# Substitutions in a minibinder against the Mesocestoides corti SCP domain-containing protein

The target, an SCP domain-containing protein from Mesocestoides corti: MHKLICLLALTLYVLAEVPSEEERRTLEECHSKLRESVDPPASSMHLIKYSVQLEEVAQELFIYCASDFPESDPTYQDMGFVVVASEDEKPRFNDLCKVNSTASKSSEGRCDDECHNYRQMVYDTATDFGCFIGVCQSSEPVHVLLCAYKPSKRGIGSSPYEPGESCSKCPAGYECYRKQCYIDW

The starting design, a 65-residue minibinder: GIRVETKQGIFEMTPDELEAYADRTQREADEARASGNDDPFAYFARQVMYVRVRKLRKRLAAARA

A model of the two together, with the target as the first chain:
């Protein structure tokens, strides 16, 4: 029993990856820092918390592995996503800590993949997110870091947040912390 | 031939067939991107397709070396 449990734990660690509690705190802090520092300032940027429920949603999406995602499934209608895909090197959860405002658009003024990830990370309405690293396709494995965000919407456009004096438009009953709107409960 | 796993099954391809497959996959991803579809699942699919294309082309180059 003990030897089998230890072997299974090692196998699971290699095959699939949820963030450690330390990585969850780091991801949360990286998001809060990015959302705090947007320029121009955001009038109603919400504080964002890590969600194990959304981590599980991110994990479930690997059933589809990108090629057969159910476009009409209402489970995902109020969600947004960040995607980091890699061919050779496994992404790390803390790779999202490298995202900054320079990714807001490509050299041609179009929003590339990094730009889309940035827009989602600073989307002012989102209050919860969770992440998972998995592998798609067995013969040409693709390592993917996927994060799910809620409340969100399909397609974050060029205005991911409302500009304005920090916390000047927080909803009624909310408080301001690090230029971000939050409610204790 | 070169063993390639696709949605339709596992195929053995010549280097020329693999190149055509990679080029077709690239075009599909590029067409989806150009359509302006901002659906998050379509976005995820394109990201995976682009990485797959790069991996296939590396395998092709190795086979032709």
């Amino acid at each position: 029993m003990h030897k089998l449990i230890c072997l299974l734990a090692l196998t699971l660690y290699v095959l699939a990856e949820v963030p450690s509690e330390e990585e969850r705190r780091t991801l949360e802090e990286c998001h809060s820092k990015l959302r705090e520092s947007v320029d121009p300032p955001a009038s109603s940027m919400h504080l964002i918390k890590y969600s194990v429920q959304l981590e599980e949603v991110a994990q479930e999406l690997f059933i589809y592995c990108a090629s057969d995602f159910p476009e009409s499934d209402p489970t995902y209608q109020d969600m947004g996503f960040v995607v980091v895909a890699s061919e050779d090197e496994k992404p790390r959860f803390n790779d999202l800590c490298k995202v900054n405002s320079t990714a807001s658009k490509s050299s041609e003024g179009r929003c590339d993949d990094e730009c889309h990830n940035y827009r989602q990370m600073v989307y002012d309405t989102a209050t919860d997110f969770g992440c998972f690293i998995g592998v798609c396709q067995s013969s040409e494995p693709v390592h993917v870091l996927l994060c799910a965000y809620k409340p969100s919407k399909r397609g974050i456009g060029s205005s991911p947040y409302e500009p304005g004096e920090s916390c000047s438009k927080c909803p009624a009953g909310y408080e301001c912390y690090r230029k971000q709107c939050y409610i204790d409960w | 031939g070169i063993r390639v796993e696709t949605k339709q099954g596992i195929f053995e391809m010549t280097p020329d067939e693999l190149e055509a497959y990679a080029d077709r996959t690239q075009r599909e991803a590029d067409e989806a991107r150009a359509s302006g579809n901002d659906d998050p699942f379509a976005y995820f699919a394109r990201q995976v397709m682009y990485v797959r294309v790069r991996k296939l082309r590396k395998r092709l180059a190795a086979a032709r070396a």

The site centred on hydrophobic strand residues of the target, including Phe81, Val83, Val142 and Val144. Around them lay charged side chains, mostly acidic (Glu87, Asp88, Asp113, Glu140), along with Arg154. The binder laid its second helix across this surface, with further contacts from its first strand and a loop.

Nothing was tested at the bench: all structures and effects on binding were model predictions. Each mutant was made from the current lead, meaning the best design so far, beginning with the starting design.

## 1. F44V

Here F44V was examined. Phe44, in the binder's second helix, rested against target Phe62, Ala66, Val83 and Val144. Predicted binding was essentially unaffected.

Valine reached only Val83, and binder Ala45 lost its contact with target Ala66. The rest of the helix apparently held well enough to tolerate a smaller hydrophobic residue. The substitution was not kept.

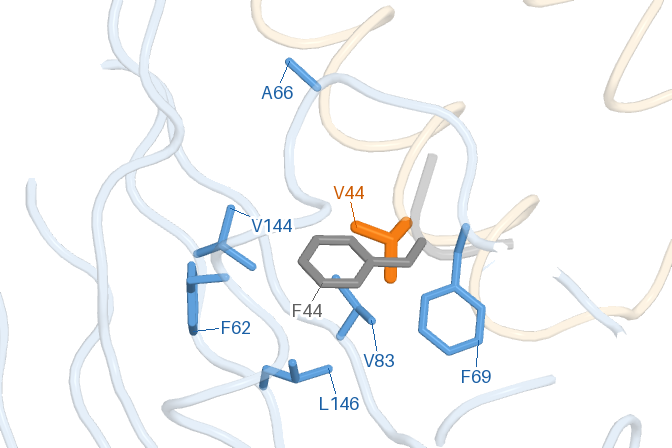
F44V, with the old side chain in gray, the new one in orange, and target residues, including Phe62, Ala66, Val83 and Val144, in blue. Each close-up shows one of several predicted models, with close polar atoms joined by dashes; some don't hold up in repeat predictions, and the text doesn't count them.

## 2. Q47M

Q47M replaced a second-helix glutamine that lay against target Val83 and Asp113. The mutant was predicted to perform on par with the current lead.

Methionine kept Asp113 and exchanged Val83 for Ala85, while binder Ala45 came away from target Ala66. This looked like an even trade, and glutamine stayed.

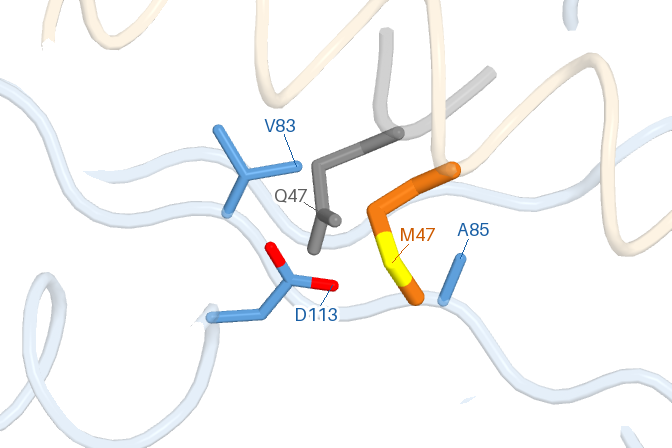
Q47M beside target Val83, Ala85 and Asp113.

## 3. L56F

L56F enlarged a residue late in the second helix that touched target Glu140. The mutant was classed as preserving predicted affinity.

The ring also touched only Glu140, an acidic partner that probably offered little to extra hydrophobic bulk. Contacts shifted elsewhere, including the hydrogen bonds of binder Glu5 around target Ser138 and Ser139. The lead was unchanged.

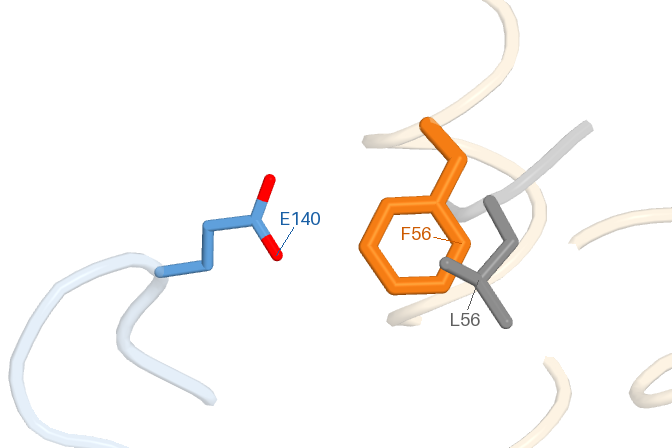
L56F next to target Glu140.

## 4. P40E

This mutant carried P40E at the start of the second helix, where proline sat against target Phe81 and Arg154. Predicted binding was diminished.

The mutant could not be placed on the target with confidence, so its contacts were unknown. Glutamate might have paired with Arg154, but losing a compact, rigid ring beside Phe81 plausibly mattered more. Proline was retained.

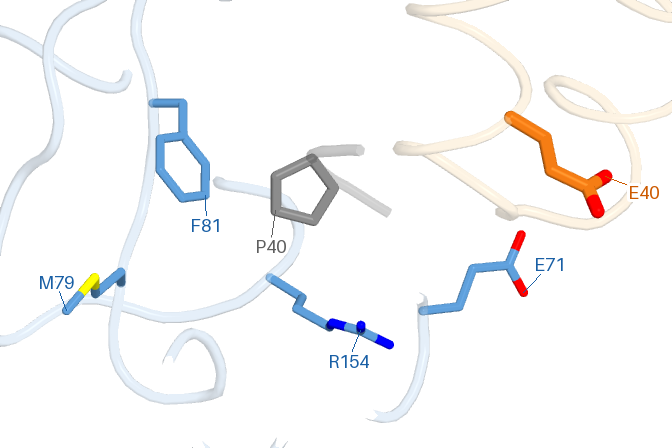
P40E laid onto the earlier design's pose, with target Glu71, Met79, Phe81 and Arg154.

## 5. R3A

R3A shortened a first-strand arginine that had no lasting contact with the target. In the model, the mutant did about as well as the current lead.

Alanine also stayed clear of the target, and only peripheral contacts of binder Asp38 and Arg59 changed. The side chain seemed dispensable for the interface, and the substitution was not carried forward.

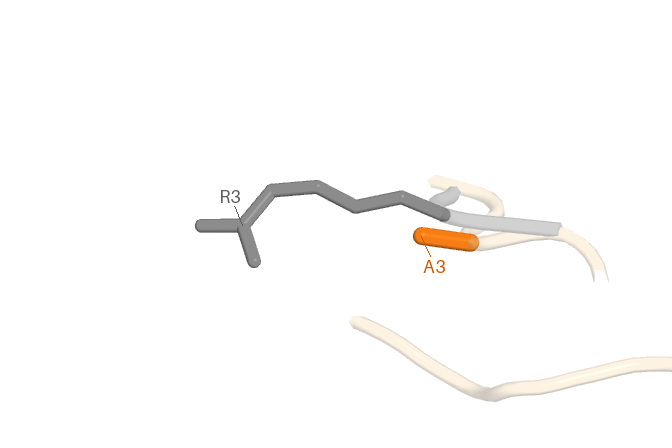
R3A, with no target residue near enough to draw.

## 6. F44M

F44M put a flexible side chain where binder Phe44 met target Phe62, Ala66, Val83 and Val144. It was annotated as affinity-preserving in the prediction.

Methionine held all of these except Ala66, although binder Asp38 and Tyr43 each lost a hydrogen bond to the target backbone. Its nonpolar chain probably stood in adequately for the ring. The lead stayed the same.

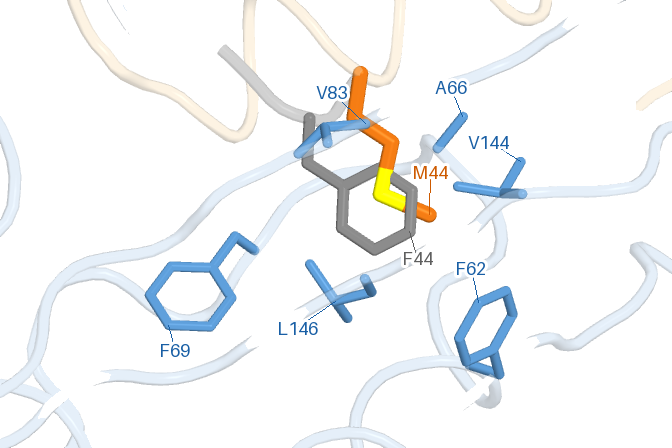
F44M among target Phe62, Ala66, Phe69, Val83, Val144 and Leu146.

## 7. F44L

Here F44L was examined, replacing the same ring on the target's hydrophobic patch with a branched aliphatic group. Computed binding was about the same.

Leucine touched target Ala66 and Val83 but not Phe62 or Val144, and was not adopted. Valine, methionine and leucine all kept Val83, which suggested that hydrophobic contact was enough here without an aromatic ring.

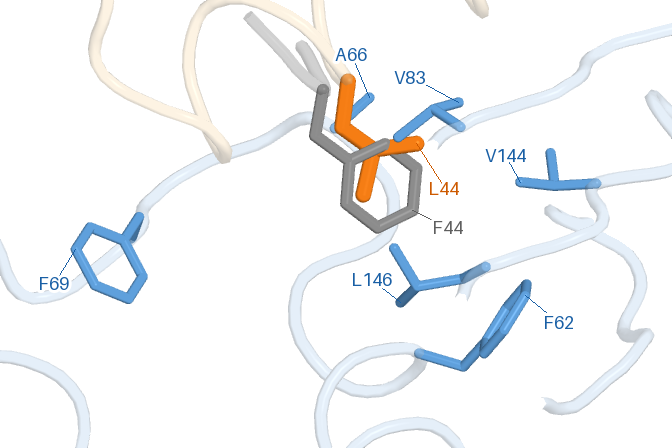
F44L with nearby target residues, including Phe62, Ala66, Val83 and Val144.

## 8. F41D

F41D introduced a charge early in the second helix, where phenylalanine nestled among target Leu61, Phe69 and Phe81. The mutant was predicted to perform worse than the current lead.

No reliable bound arrangement emerged. A short carboxylate would likely leave this nonpolar pocket unfilled and be costly to strip of water. The substitution was dropped.

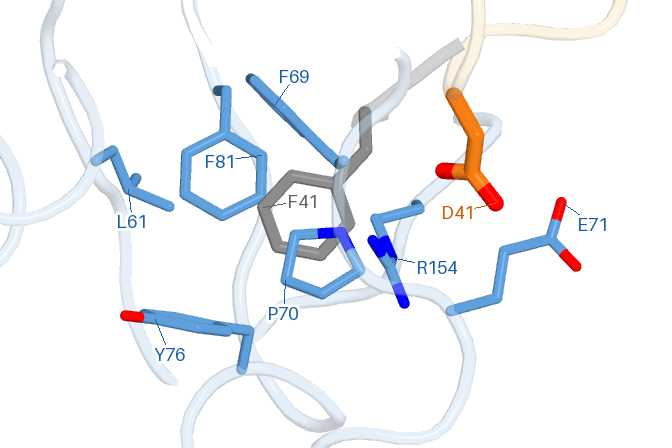
F41D with surrounding target residues, including Leu61, Phe69, Tyr76 and Phe81.

## 9. P40A

P40A exchanged the binder proline against target Phe81 and Arg154 for a small, uncharged residue. The mutant was classed as lowering predicted affinity.

Again the model settled on no trustworthy pose. Since alanine and glutamate both fared worse, charge alone was an unlikely cause. Proline itself probably mattered, through its packing or by shaping the start of the helix, and it stayed.

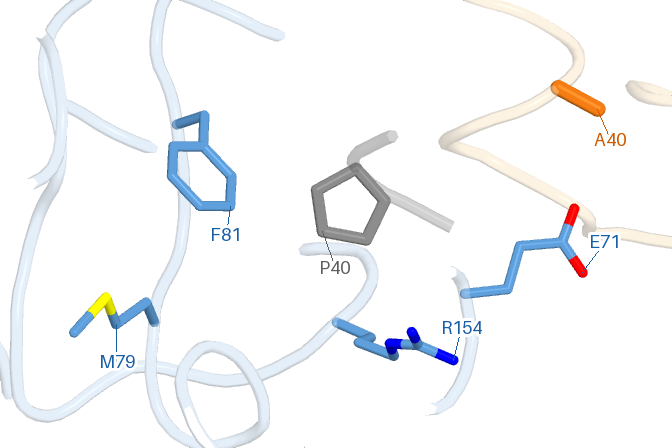
P40A superposed on the earlier design's pose, near target Glu71, Met79, Phe81 and Arg154.

## 10. K7A

This mutant carried K7A, in a binder loop where lysine only grazed target Ser67. Modelled binding was largely unaffected.

Alanine made no persistent contact with the target. Lysine was probably contributing too little in this pose to be missed, and the lead did not change.

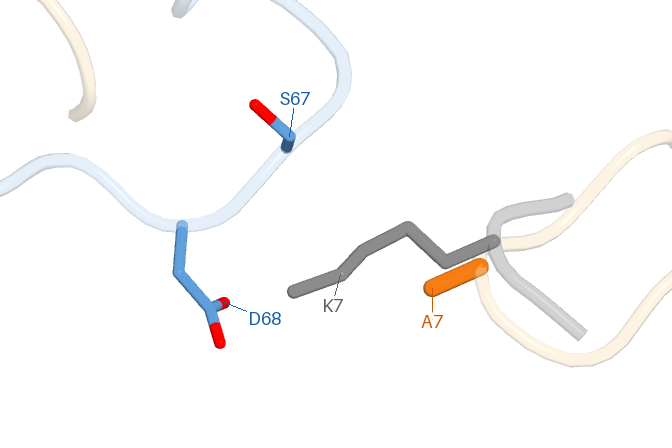
K7A near target Ser67 and Asp68.

## 11. R33K

R33K swapped one basic residue for another in the first helix, where arginine had no stable target contact. The mutant was predicted to perform far better than the current lead.

Lysine just brushed target Cys111, Asp112 and Asp113. Elsewhere, binder Pro40 gained target Gly80, Phe41 gained Pro70 and Phe44 gained Leu61. Binder Asp38 lost its backbone hydrogen bond to target Gly155, and Tyr43 its packing against Asp113.

The amine may have suited the acidic patch and let the second helix settle differently, though such light contact did not explain so large a gain. R33K was carried forward as the new lead.

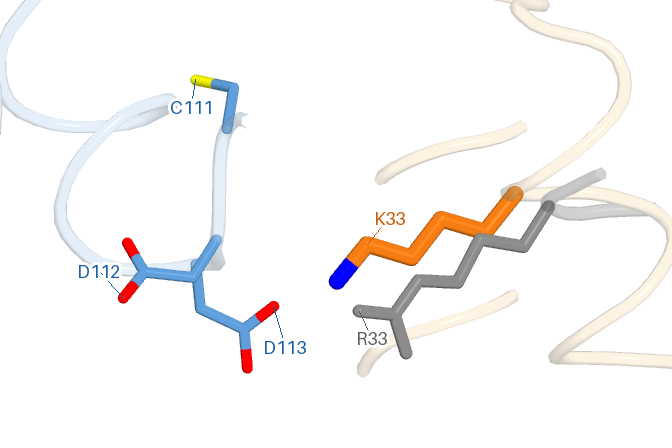
R33K beside target Cys111, Asp112 and Asp113.

## 12. Y43F

Y43F removed the hydroxyl from a second-helix tyrosine that lay against target Val83 and His116 and hydrogen-bonded to Asn117 and the Asp113 backbone. It was annotated as affinity-enhancing in the prediction.

Phenylalanine gave up those hydrogen bonds but packed against all the same residues. Binder Asp38 gained hydrogen bonds to the backbone of target Ile156 and Gly157, and binder Phe41 reached Arg154, while Phe44 left Leu61. The hydroxyl's bonds may not have repaid the cost of removing it from water. Y43F joined R33K in the lead.

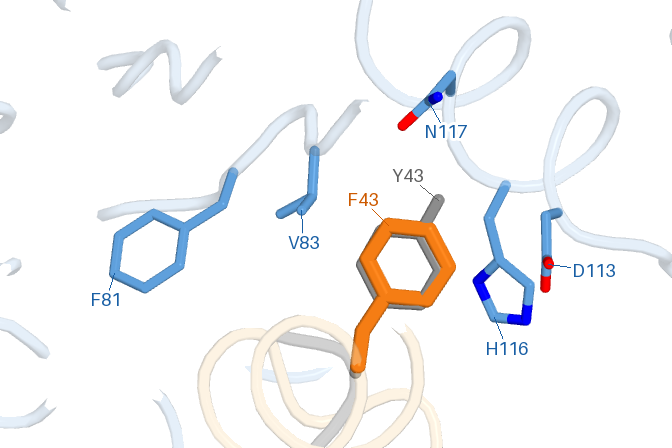
Y43F with target Phe81, Val83, Asp113, His116 and Asn117.

## 13. K7Y

Here K7Y was examined. In the current lead, this loop lysine now rested on target Ser67 and formed a salt bridge with Asp68. Predicted binding was diminished by the substitution.

Tyrosine kept Ser67 but lost the salt bridge. Despite some new packing elsewhere, binder Asp38 lost its bonds to target Ile156 and Gly157, and Phe41 its contact with Arg154. These losses could explain the contrast with K7A, which was made in a design that had none of those interactions to lose. Lysine stayed.

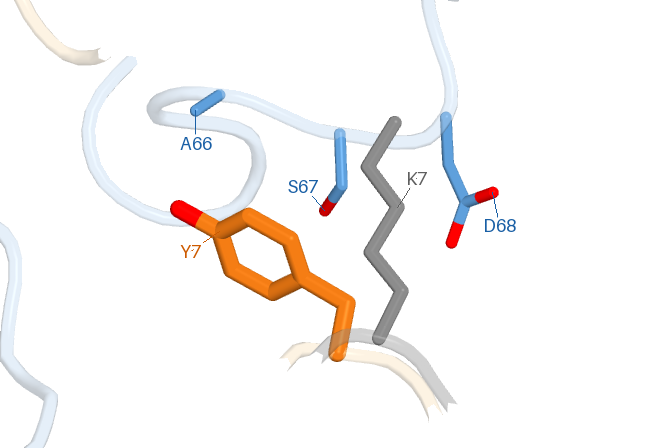
K7Y alongside target Ala66, Ser67 and Asp68.

## 14. A32G

A32G removed a methyl group from the first helix, at a position with no sustained target contact. In the model, the mutant outperformed the current lead.

Glycine made no steady contact either, and binder Ala45 and Val48 both lost target Ala66, so the contacts did not explain the gain. Glycine usually destabilizes a helix, but here it may have allowed a useful adjustment beside binder Lys33. A32G was added to the lead.

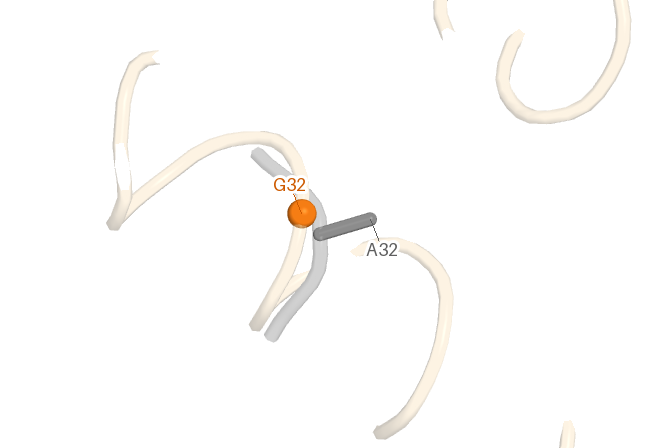
A32G, with no target residue close enough to show.

## 15. E5T

E5T changed a first-strand glutamate that touched target Ser138 and Ser139 and hydrogen-bonded to Ser139 through its own backbone. The mutant was classed as preserving predicted affinity.

Threonine kept that bond and the Ser138 contact, and added a hydrogen bond to the Ser139 backbone. Binder Arg52 also bonded to target Ser138. An interaction made partly through the main chain probably depended little on the side chain. The substitution was not kept.

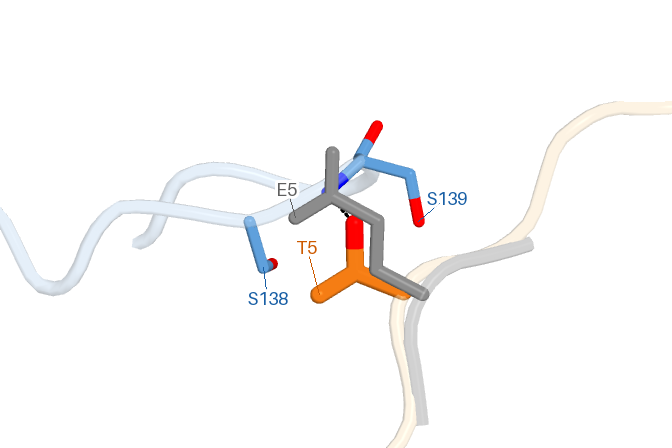
E5T next to target Ser138 and Ser139.

## 16. F41L

This mutant carried F41L, replacing a second-helix ring that by now touched target Leu61, Tyr64, Phe69, Pro70, Tyr76, Phe81 and Arg154. Computed binding was diminished.

Leucine no longer reached Leu61, Phe69 or Arg154. Nearby, binder Pro40 lost target Gly80 and Phe43 lost Asn117, although Phe44 picked up Leu61. Taken with F41D, this suggested that the aromatic-rich pocket called for the size and flat shape of a ring as well as hydrophobicity. Phenylalanine was retained.

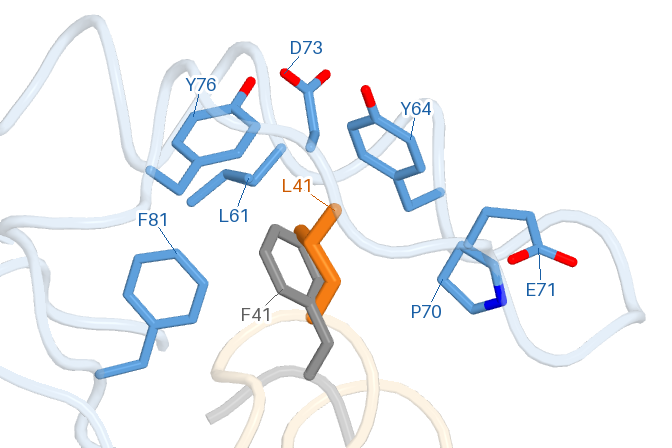
F41L amid target residues including Leu61, Tyr64, Pro70, Tyr76 and Phe81.

## The final design and what the predictions favored

The best design was mutant 14, which combined A32G, R33K and Y43F and was predicted to bind far better than the starting design, with a confidently modelled interface.

Its sequence: GIRVETKQGIFEMTPDELEAYADRTQREADEGKASGNDDPFAFFARQVMYVRVRKLRKRLAAARA

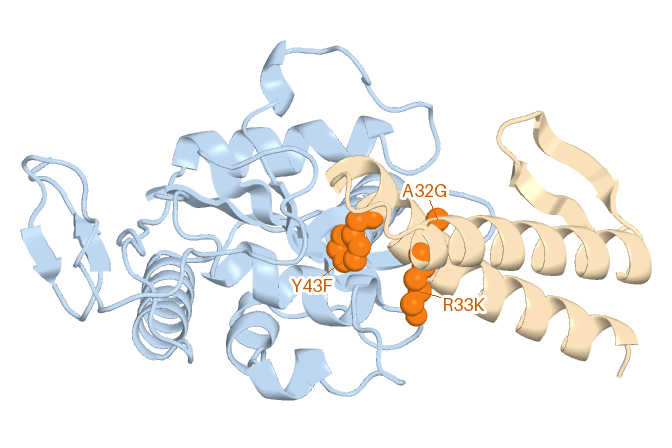
The whole final complex, with the target in pale blue, the binder in pale orange and the side chains that differ from the start as orange spheres.

The predictions favored a helix with a hydrophobic face, anchored by binder Pro40 against target Phe81 and Arg154 and by binder Phe41 in the adjoining aromatic pocket. At binder position 43, phenylalanine was preferred to tyrosine. Position 44 accepted every hydrophobic replacement tried in the starting design. Binder Val48 and Val51, never varied, extended this face over target Val142.

Around that core, the modelled charges were complementary. Binder Arg46 paired with target Asp113, Arg52 and Arg59 with Glu140, Arg54 with Glu87, Lys58 with Glu87 and Asp88, and Asp39 with Arg154, though none of these pairs was probed by substitution. In the first helix, the predictions favored lysine at 33 and glycine at 32, gains that direct contacts would not have foretold.

The changes to avoid, according to the predictions, were replacing binder Pro40 and putting a charged or smaller residue at 41. Tyrosine at 7 was also disfavored, although the salt bridge it removed seemed inessential, since Lys7 touched only target Ala66 in the final complex. The substitutions tried at binder positions 3, 5, 47 and 56 made little predicted difference.